# Fitting a nanobody to a Fusobacterium DUF3848 protein

The site on this DUF3848 domain-containing protein from Fusobacterium mixes acidic side chains with greasy ones, across helices and loops. A binder must cover the hydrophobic patches without leaving nearby carboxylates and backbone groups short of the partners that water normally provides. All structures and binding outcomes here come from computation, not measurement.

The target, possibly one domain of the protein: MSKRKKNLEKVIQQCQKTLDRIDEELTKPEPKLTPYDIEMGNFDEVPRLILKEAKKQIKIMMQVLDKNEYMPDYIYPLIDSYLIDTELCDLLFETESIYKKYT

The starting nanobody: EVQLVESGGGLVQPGGSLRLSCAASDYTGTFGPMGWYRQAPGKGREFVAAITRRGIAVYADSVKGRFTISRDNSKNTVYLQMNSLRAEDTAVYYCAASPSKGRRRRYWGQGTQVTVSS

A model of the two together, with the target as the first chain:
């Protein structure tokens, strides 16, 4: 198996792992956040709206597998406003990094 | 009352290097994500780099390959190694740190000036 094919398999595996974890989170009851909670950053996971957008982009990444054809931007709300200490936030960063490194 | 204190800024020639440090006081836990942001005169604050508790680093495209973020969790300290500095890197650099568990707003430092000029 060529090095490029092995690298693209790493990207696919990482993307699928993250998609599965997003789906698992989305099956949970949606947290009830007040406008105050949102303004003050009182939440314990990446907001559902951001997870749904990330899922959409990661699916495109898996189909295209070429950062010159498709560059995701789902990390920018995270670095701007929702940089939080969760496994799912870590996976979102790692997936974007691996995609950019190996495609 | 938690305070983040940046150090290591200064005046440097183009192509030079600086190492920024940011240490927390009075914080008894380990922070979650920590990062660096910068603001040049007349511009908005922009993202430079962040690193998660587990060591996953993310960089702005403009600094990738030139800057390296790292952290020492035992000291609640984050570092930014800046190499191959350019005039466009001139800015006030701000440290940010998020508490663990993700339920609190981030803490911010007061900033340290980096000036790249011949």
């Amino acid at each position: 198996m060529s090095k490029r094919k092995k690298n693209l398999e790493k990207v696919i595996q990482q993307c699928q792992k993250t998609l599965d974890r997003i789906d698992e989170e989305l099956t949970k009851p949606e947290p009830k956040l007040t406008p105050y909670d949102i303004e003050m950053g009182n939440f314990d996971e990446v907001p559902r709206l951001i997870l749904k957008e990330a899922k959409k982009q990661i699916k495109i990444m898996m189909q295209v597998l070429d950062k010159n054809e498709y560059m995701p931007d789902y990390i920018y709300p995270l670095i701007d406003s929702y940089l939080i200490d969760t496994e799912l936030c870590d996976l979102l960063f790692e997936t974007e990094s691996i995609y950019k490194k190996y495609t | 009352e938690v305070q983040l204190v940046e150090s290591g800024g200064g005046l440097v020639q183009p192509g030079g290097s600086l190492r920024l440090s940011c240490a927390a006081s009075d914080y008894t836990g380990t922070f979650g994500p920590m990062g660096w942001y910068r603001q040049a005169p007349g511009k908005g604050r922009e993202f430079v780099a962040a690193i998660t508790r587990r060591g996953i680093a993310v960089y702005a495209d403009s600094v990738k390959g030139r800057f390296t973020i790292s952290r020492d969790n035992s000291k609640n300290t984050v570092y930014l190694q800046m190499n191959s500095l350019r005039a466009e890197d001139t800015a006030v650099y701000y440290c940010a740190a998020s508490p663990s568990k993700g339920r609190r707003r981030r803490y911010w430092g007061q900033g340290t000036q980096v000036t790249v000029s011949s």

Residues are numbered sequentially along each chain, not by an antibody scheme. Each candidate adds mutations to the running best, initially the starting nanobody, and is compared with it.

## P33L and R53S

In the binder's CDR1, P33 rests against target L83, I84 and D85. In CDR2, R53 forms a salt bridge with target D85.

Replacing both is predicted to improve binding, and this candidate becomes the running best. The pose shifts: L33 meets target I79 and F93, while S53 hydrogen-bonds to D85 through both backbone and side chain. Binder T52 gains a hydrogen bond to target D90, and binder R54 one to the D85 backbone, though binder S98 loses its bond to the target's L83 backbone. The reseated CDR2 may explain the gain, but neither mutation is tested alone.

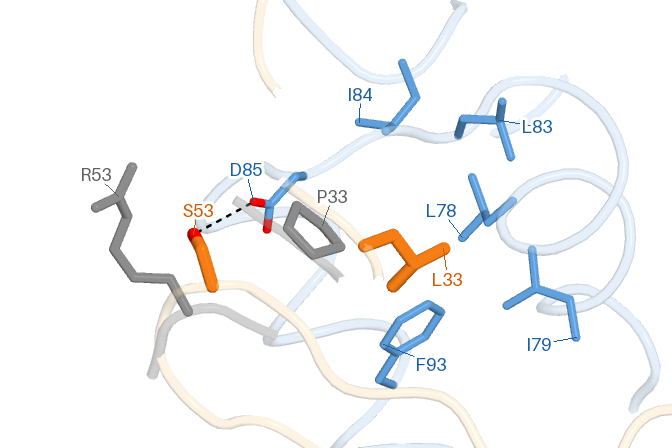
P33L and R53S near target I79, L83, D85 and F93, with old side chains gray, new ones orange and target residues blue. Throughout, dashed lines are the polar contacts of just the one model drawn; the text goes by what most predictions agree on, which may be fewer bonds.

## S98A, G102S and R104Q

All three lie in CDR3. S98 leans on target L83, G102 has no consistent partner, and R104 grazes target M40, G41 and L83.

The combination is predicted to be harmless but no help, so it is not kept. A98 retains the L83 contact, S102 brushes the target, and Q104 settles against M40. These positions seem to tolerate modest changes.

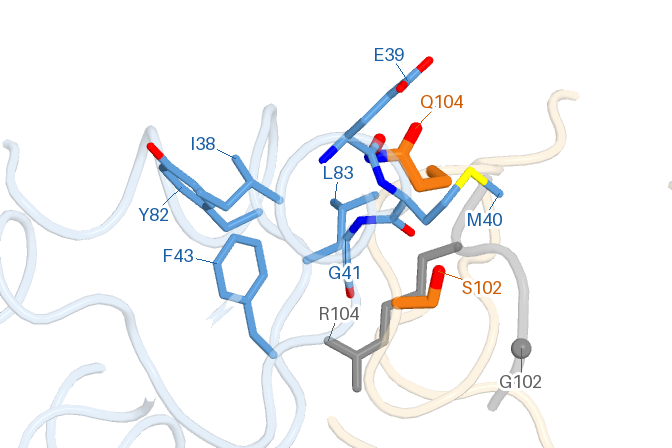
R104Q and G102S beside target M40, G41, Y82 and L83.

## R54D

Binder R54, in CDR2, forms salt bridges with target D85 and D90 and hydrogen-bonds to the backbone of D85 and T86.

Aspartate here brings a large predicted loss and is discarded. The model no longer places the binder reliably. The likely cause is charge reversal: a short carboxylate cannot replace arginine's bonds and would be repelled by this acidic cluster.

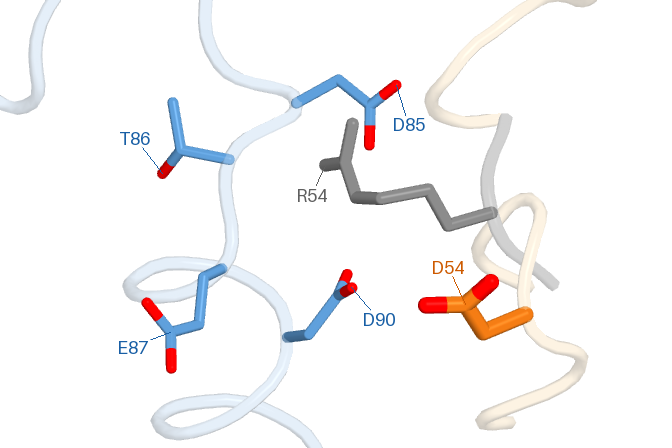
R54D among target D85, T86, E87 and D90.

## L33Y, I56V and A57L

Binder L33 touches target I79 and F93. In CDR2, I56 lies against target D90 and E94, while A57 has no regular contact.

This candidate is predicted to bind worse and is dropped. Y33 meets target L83 instead, V56 keeps the same neighbors, and L57 finds none. Binder T52 loses target F93, and the backbone of binder S53 loses D85. Tyrosine's bulk may displace CDR2, although the other mutations could contribute.

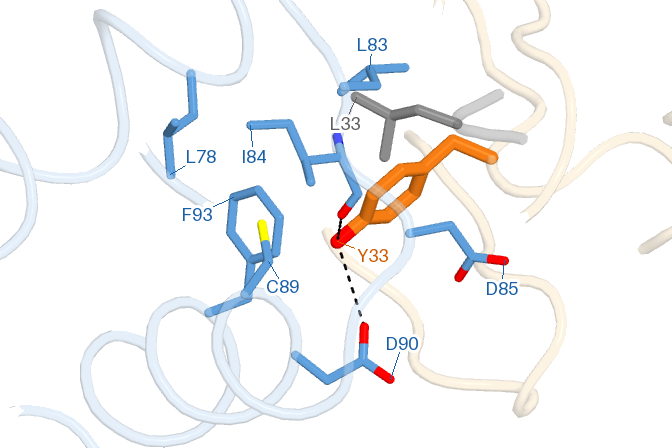
L33Y near target L83, D85 and F93.

## S53D and R104K

Binder S53 hydrogen-bonds to target D85, and R104 lightly contacts target M40, G41 and L83.

The pair is predicted to impair binding, leaving the running best unchanged. D53 only skims target T86, neighboring R54 loses its bond to the D85 backbone, and K104 remains loosely engaged. Placing a carboxylate beside D85 is the more obvious suspect.

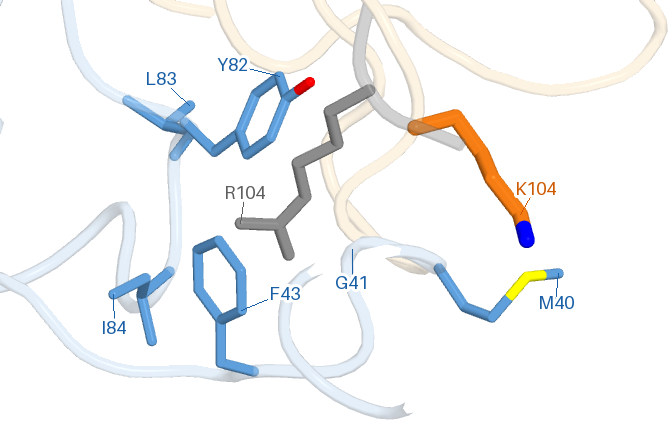
R104K beside target M40, G41, Y82 and L83.

## F31M

F31, in the binder's CDR1, makes no lasting contact with the target.

Methionine is predicted to be helpful and joins the running best. M31 merely brushes target D85, so the contacts do not explain the gain.

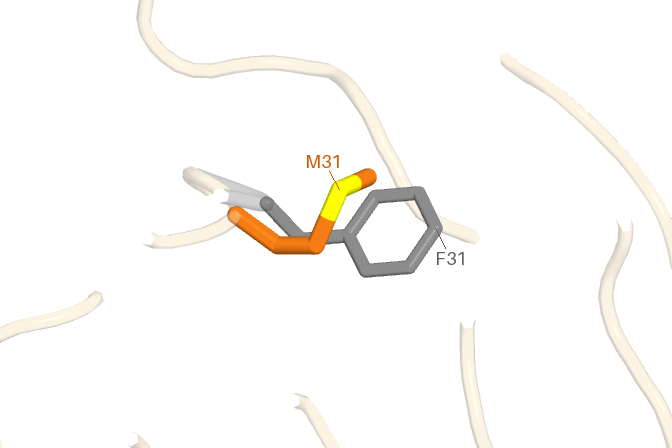
F31M, with no target residue close enough to be drawn.

## V58S

Binder V58, in CDR2, sits against the ring of target F93.

Serine is predicted to diminish binding and is not retained. S58 still touches F93, and binder F47 gains contact with target Y76. A hydroxyl probably suits this nonpolar spot poorly, since it gives up water without an evident replacement partner.

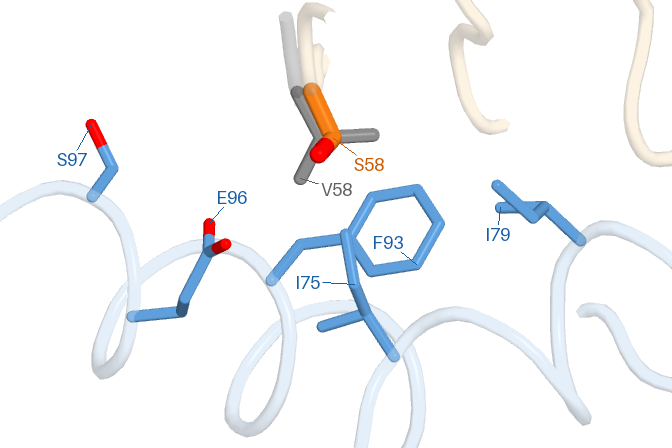
V58S near target I75, I79 and F93.

## S53A, R103Y and R104K

Binder S53 bonds to target D85. In CDR3, R103 grazes target M40, and R104 now hydrogen-bonds to the target's F43 backbone.

The result is a predicted loss, and the running best stands. A53 keeps the backbone bond to D85 but lacks the hydroxyl for the side-chain bond. Y103 lies more fully on M40, while K104 loses the F43 bond. The missing hydrogen bonds plausibly outweigh the added packing.

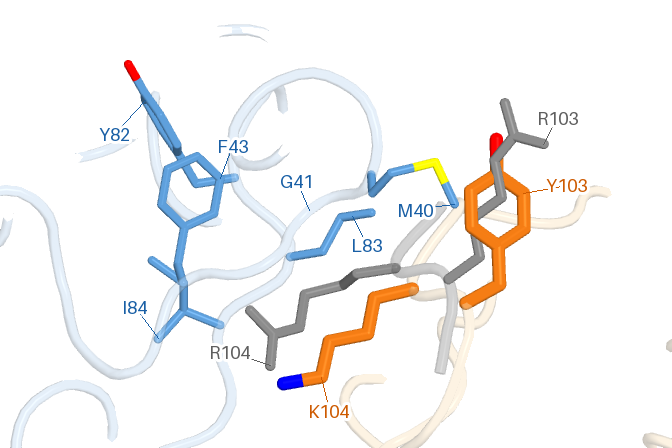
R104K and R103Y near target M40, G41 and F43.

## R106K

Binder R106, in CDR3, hydrogen-bonds to the target's I79 backbone and rests on D80 and L83.

Lysine is predicted to boost binding and is carried forward. K106 bonds to the backbone of both I79 and D80. The positive charge is preserved, and lysine's compact tip may fit these carbonyls better than arginine's broad, flat one.

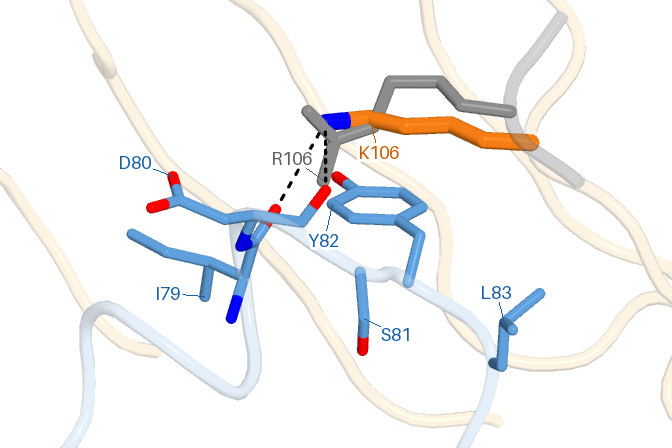
R106K beside target I79, D80, S81 and L83.

## S53E and S98N

Binder S53 holds target D85 by hydrogen bonding, while S98 only lightly touches target L83.

Together the mutations are predicted to be harmful, and neither is kept. E53 retains the backbone bond but brings its negative charge close to D85. N98 bonds to the target's S81 backbone, while binder K106 loses its bond to D80. As with S53D, repulsion is a plausible contributor.

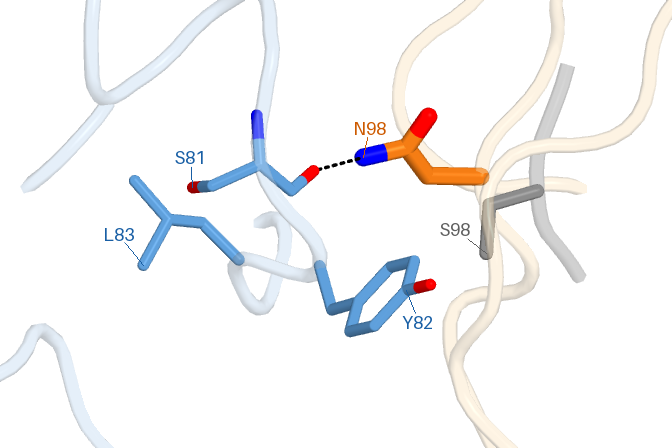
S98N near target S81, Y82 and L83.

## G32K and Y59R

G32, in the binder's CDR1, skims target D85. Y59, in CDR2, skims target K100.

This candidate is predicted to bind far worse and is set aside. K32 presses against D85 without forming a salt bridge, R59 stays near the like-charged K100, and binder T52 loses its packing against target D90. Lost glycine flexibility or repulsion could be responsible. Adding positive charge near an acidic site evidently guarantees nothing.

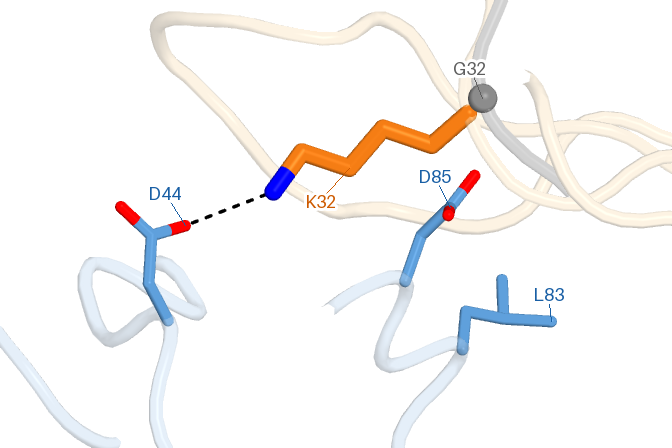
G32K near target D44, L83 and D85.

## R54I and S98L

Binder R54 bridges target D85 and D90 and bonds to the T86 backbone. Binder S98 grazes target L83.

The predicted loss is large, and the candidate is rejected. No dependable bound arrangement emerges. Isoleucine cannot form arginine's salt bridges, so together with R54D this suggests that removing them is costly, although S98L may add to the damage.

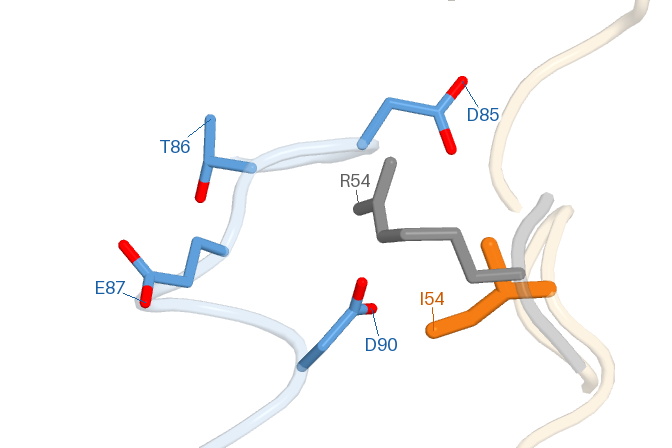
R54I among target D85, T86, E87 and D90.

## S53P

Binder S53 offers both its backbone and its hydroxyl to target D85.

Proline is predicted to impair binding severely and is not adopted. P53 touches D85 but makes neither hydrogen bond, consistent with having no backbone NH and no hydroxyl. A new salt bridge between binder K106 and target D80 apparently cannot compensate.

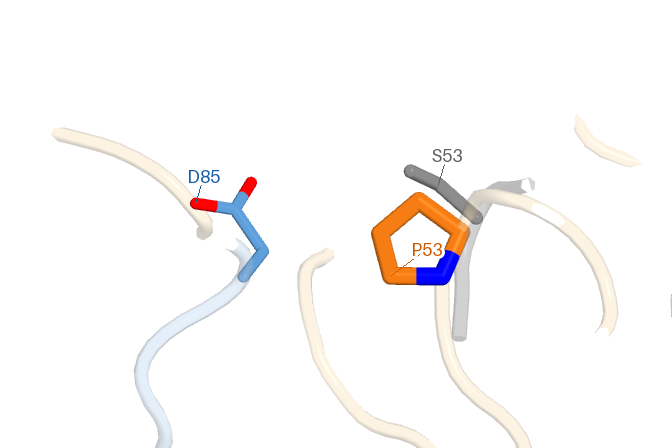
S53P beside target D85.

## G35D, I56V and V58L

Binder G35, in CDR1, has no stable contact. I56 covers target D90, F93 and E94, and V58 touches target I75 and F93.

A large predicted loss follows, so the running best is unchanged. V56 keeps its neighbors, L58 additionally reaches target I79, and D35 grazes I79. Binder Y37 and K106 lose their bonds to the target backbone at I79 and D80, respectively. Crowding or a charge beside this greasy patch may be at fault.

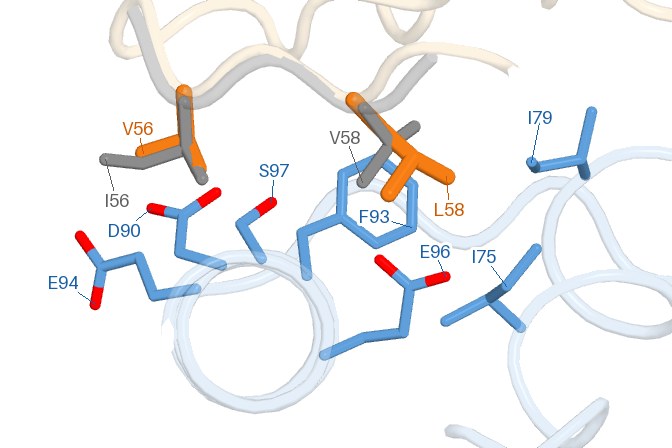
V58L and I56V near target I75, I79, D90, F93 and E94.

## L33G, V58A and K101E

Binder L33 and V58 both touch target F93, and V58 also meets I75. K101, in CDR3, has no persistent partner.

The trio yields a predicted gain and becomes the running best. G33 lightly touches target L83 and D85, A58 keeps F93, and E101 remains unengaged. Binder A50 now reaches F93 and binder F47 reaches target Y76, although binder D61 approaches the like-charged target E96. Smaller side chains may let the surfaces settle closer, with alanine staying nonpolar where serine did not. No single mutation can be credited.

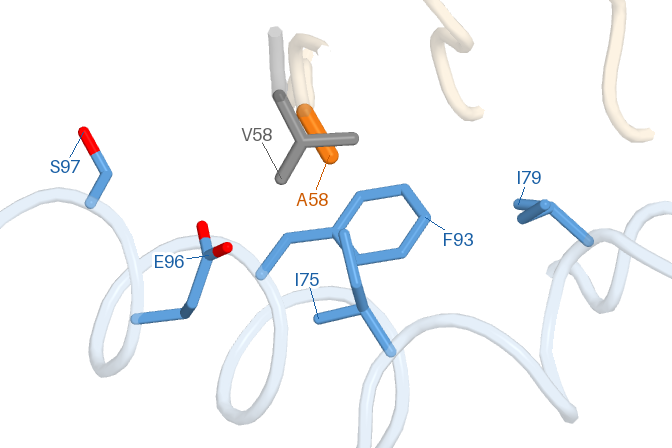
V58A near target I75, I79 and F93.

## S98G and R103D

In the running best, binder S98 lies against target L83 and hydrogen-bonds to its backbone. Binder R103 rests on target M40.

These mutations are predicted to diminish binding sharply and are not kept. The binder's placement becomes uncertain. Glycine may loosen CDR3, and aspartate may be unwelcome on an acidic target, but their effects cannot be separated.

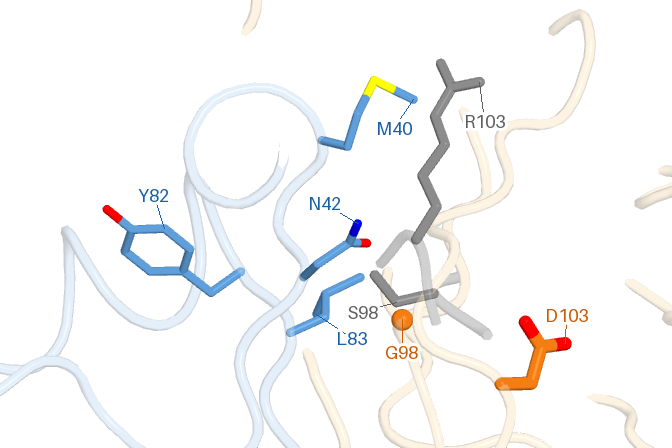
S98G and R103D near target M40, N42, Y82 and L83.

## The resulting design

The overall best carries F31M, P33G (by way of leucine), R53S, V58A, K101E and R106K. It is predicted to bind far better than the starting nanobody, with a confidently modelled interface.

Its sequence: EVQLVESGGGLVQPGGSLRLSCAASDYTGTMGGMGWYRQAPGKGREFVAAITSRGIAAYADSVKGRFTISRDNSKNTVYLQMNSLRAEDTAVYYCAASPSEGRRRKYWGQGTQVTVSS

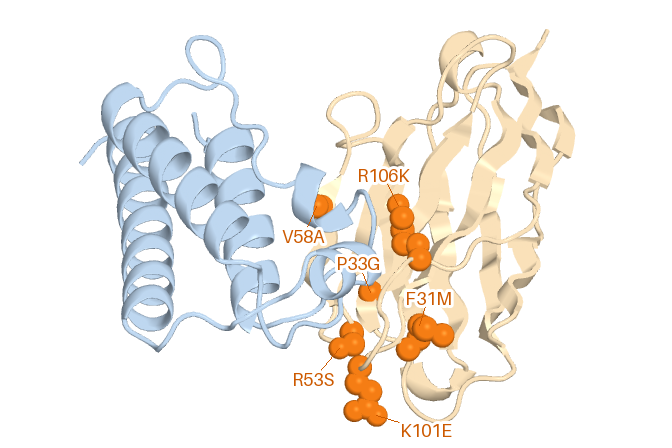
The final complex, with the target pale blue, the binder pale orange and side chains that differ from the start as orange spheres.

## What this target wants from a binder

At the target's acidic D85 and D90, the predictions favor arginine at binder position 54, supported by hydroxyls at T52 and S53. Position 53 does best with serine, whose backbone and side chain both engage D85. The clearest things to avoid are aspartate at 54 and proline at 53. Candidates with an acid or alanine at 53 also fare worse.

Around target F93, I79 and Y76, the predictions favor a nonpolar surface built from binder F47, A50, I56 and A58. Small residues at 33 and 58 work in combination, whereas serine at 58 is unfavorable and added bulk in this region accompanies predicted losses.

Along the target's E39–F43 and I79–L83 stretches, the favored design bonds to exposed backbone through binder Y37, S98, R104, R105 and K106, with lysine preferred over arginine at 106. Binder R103 covers target M40, and binder D61 pairs with target K100. Overall, the predictions favor well-placed hydrogen-bond donors and compact hydrophobic packing over simply adding charge or size.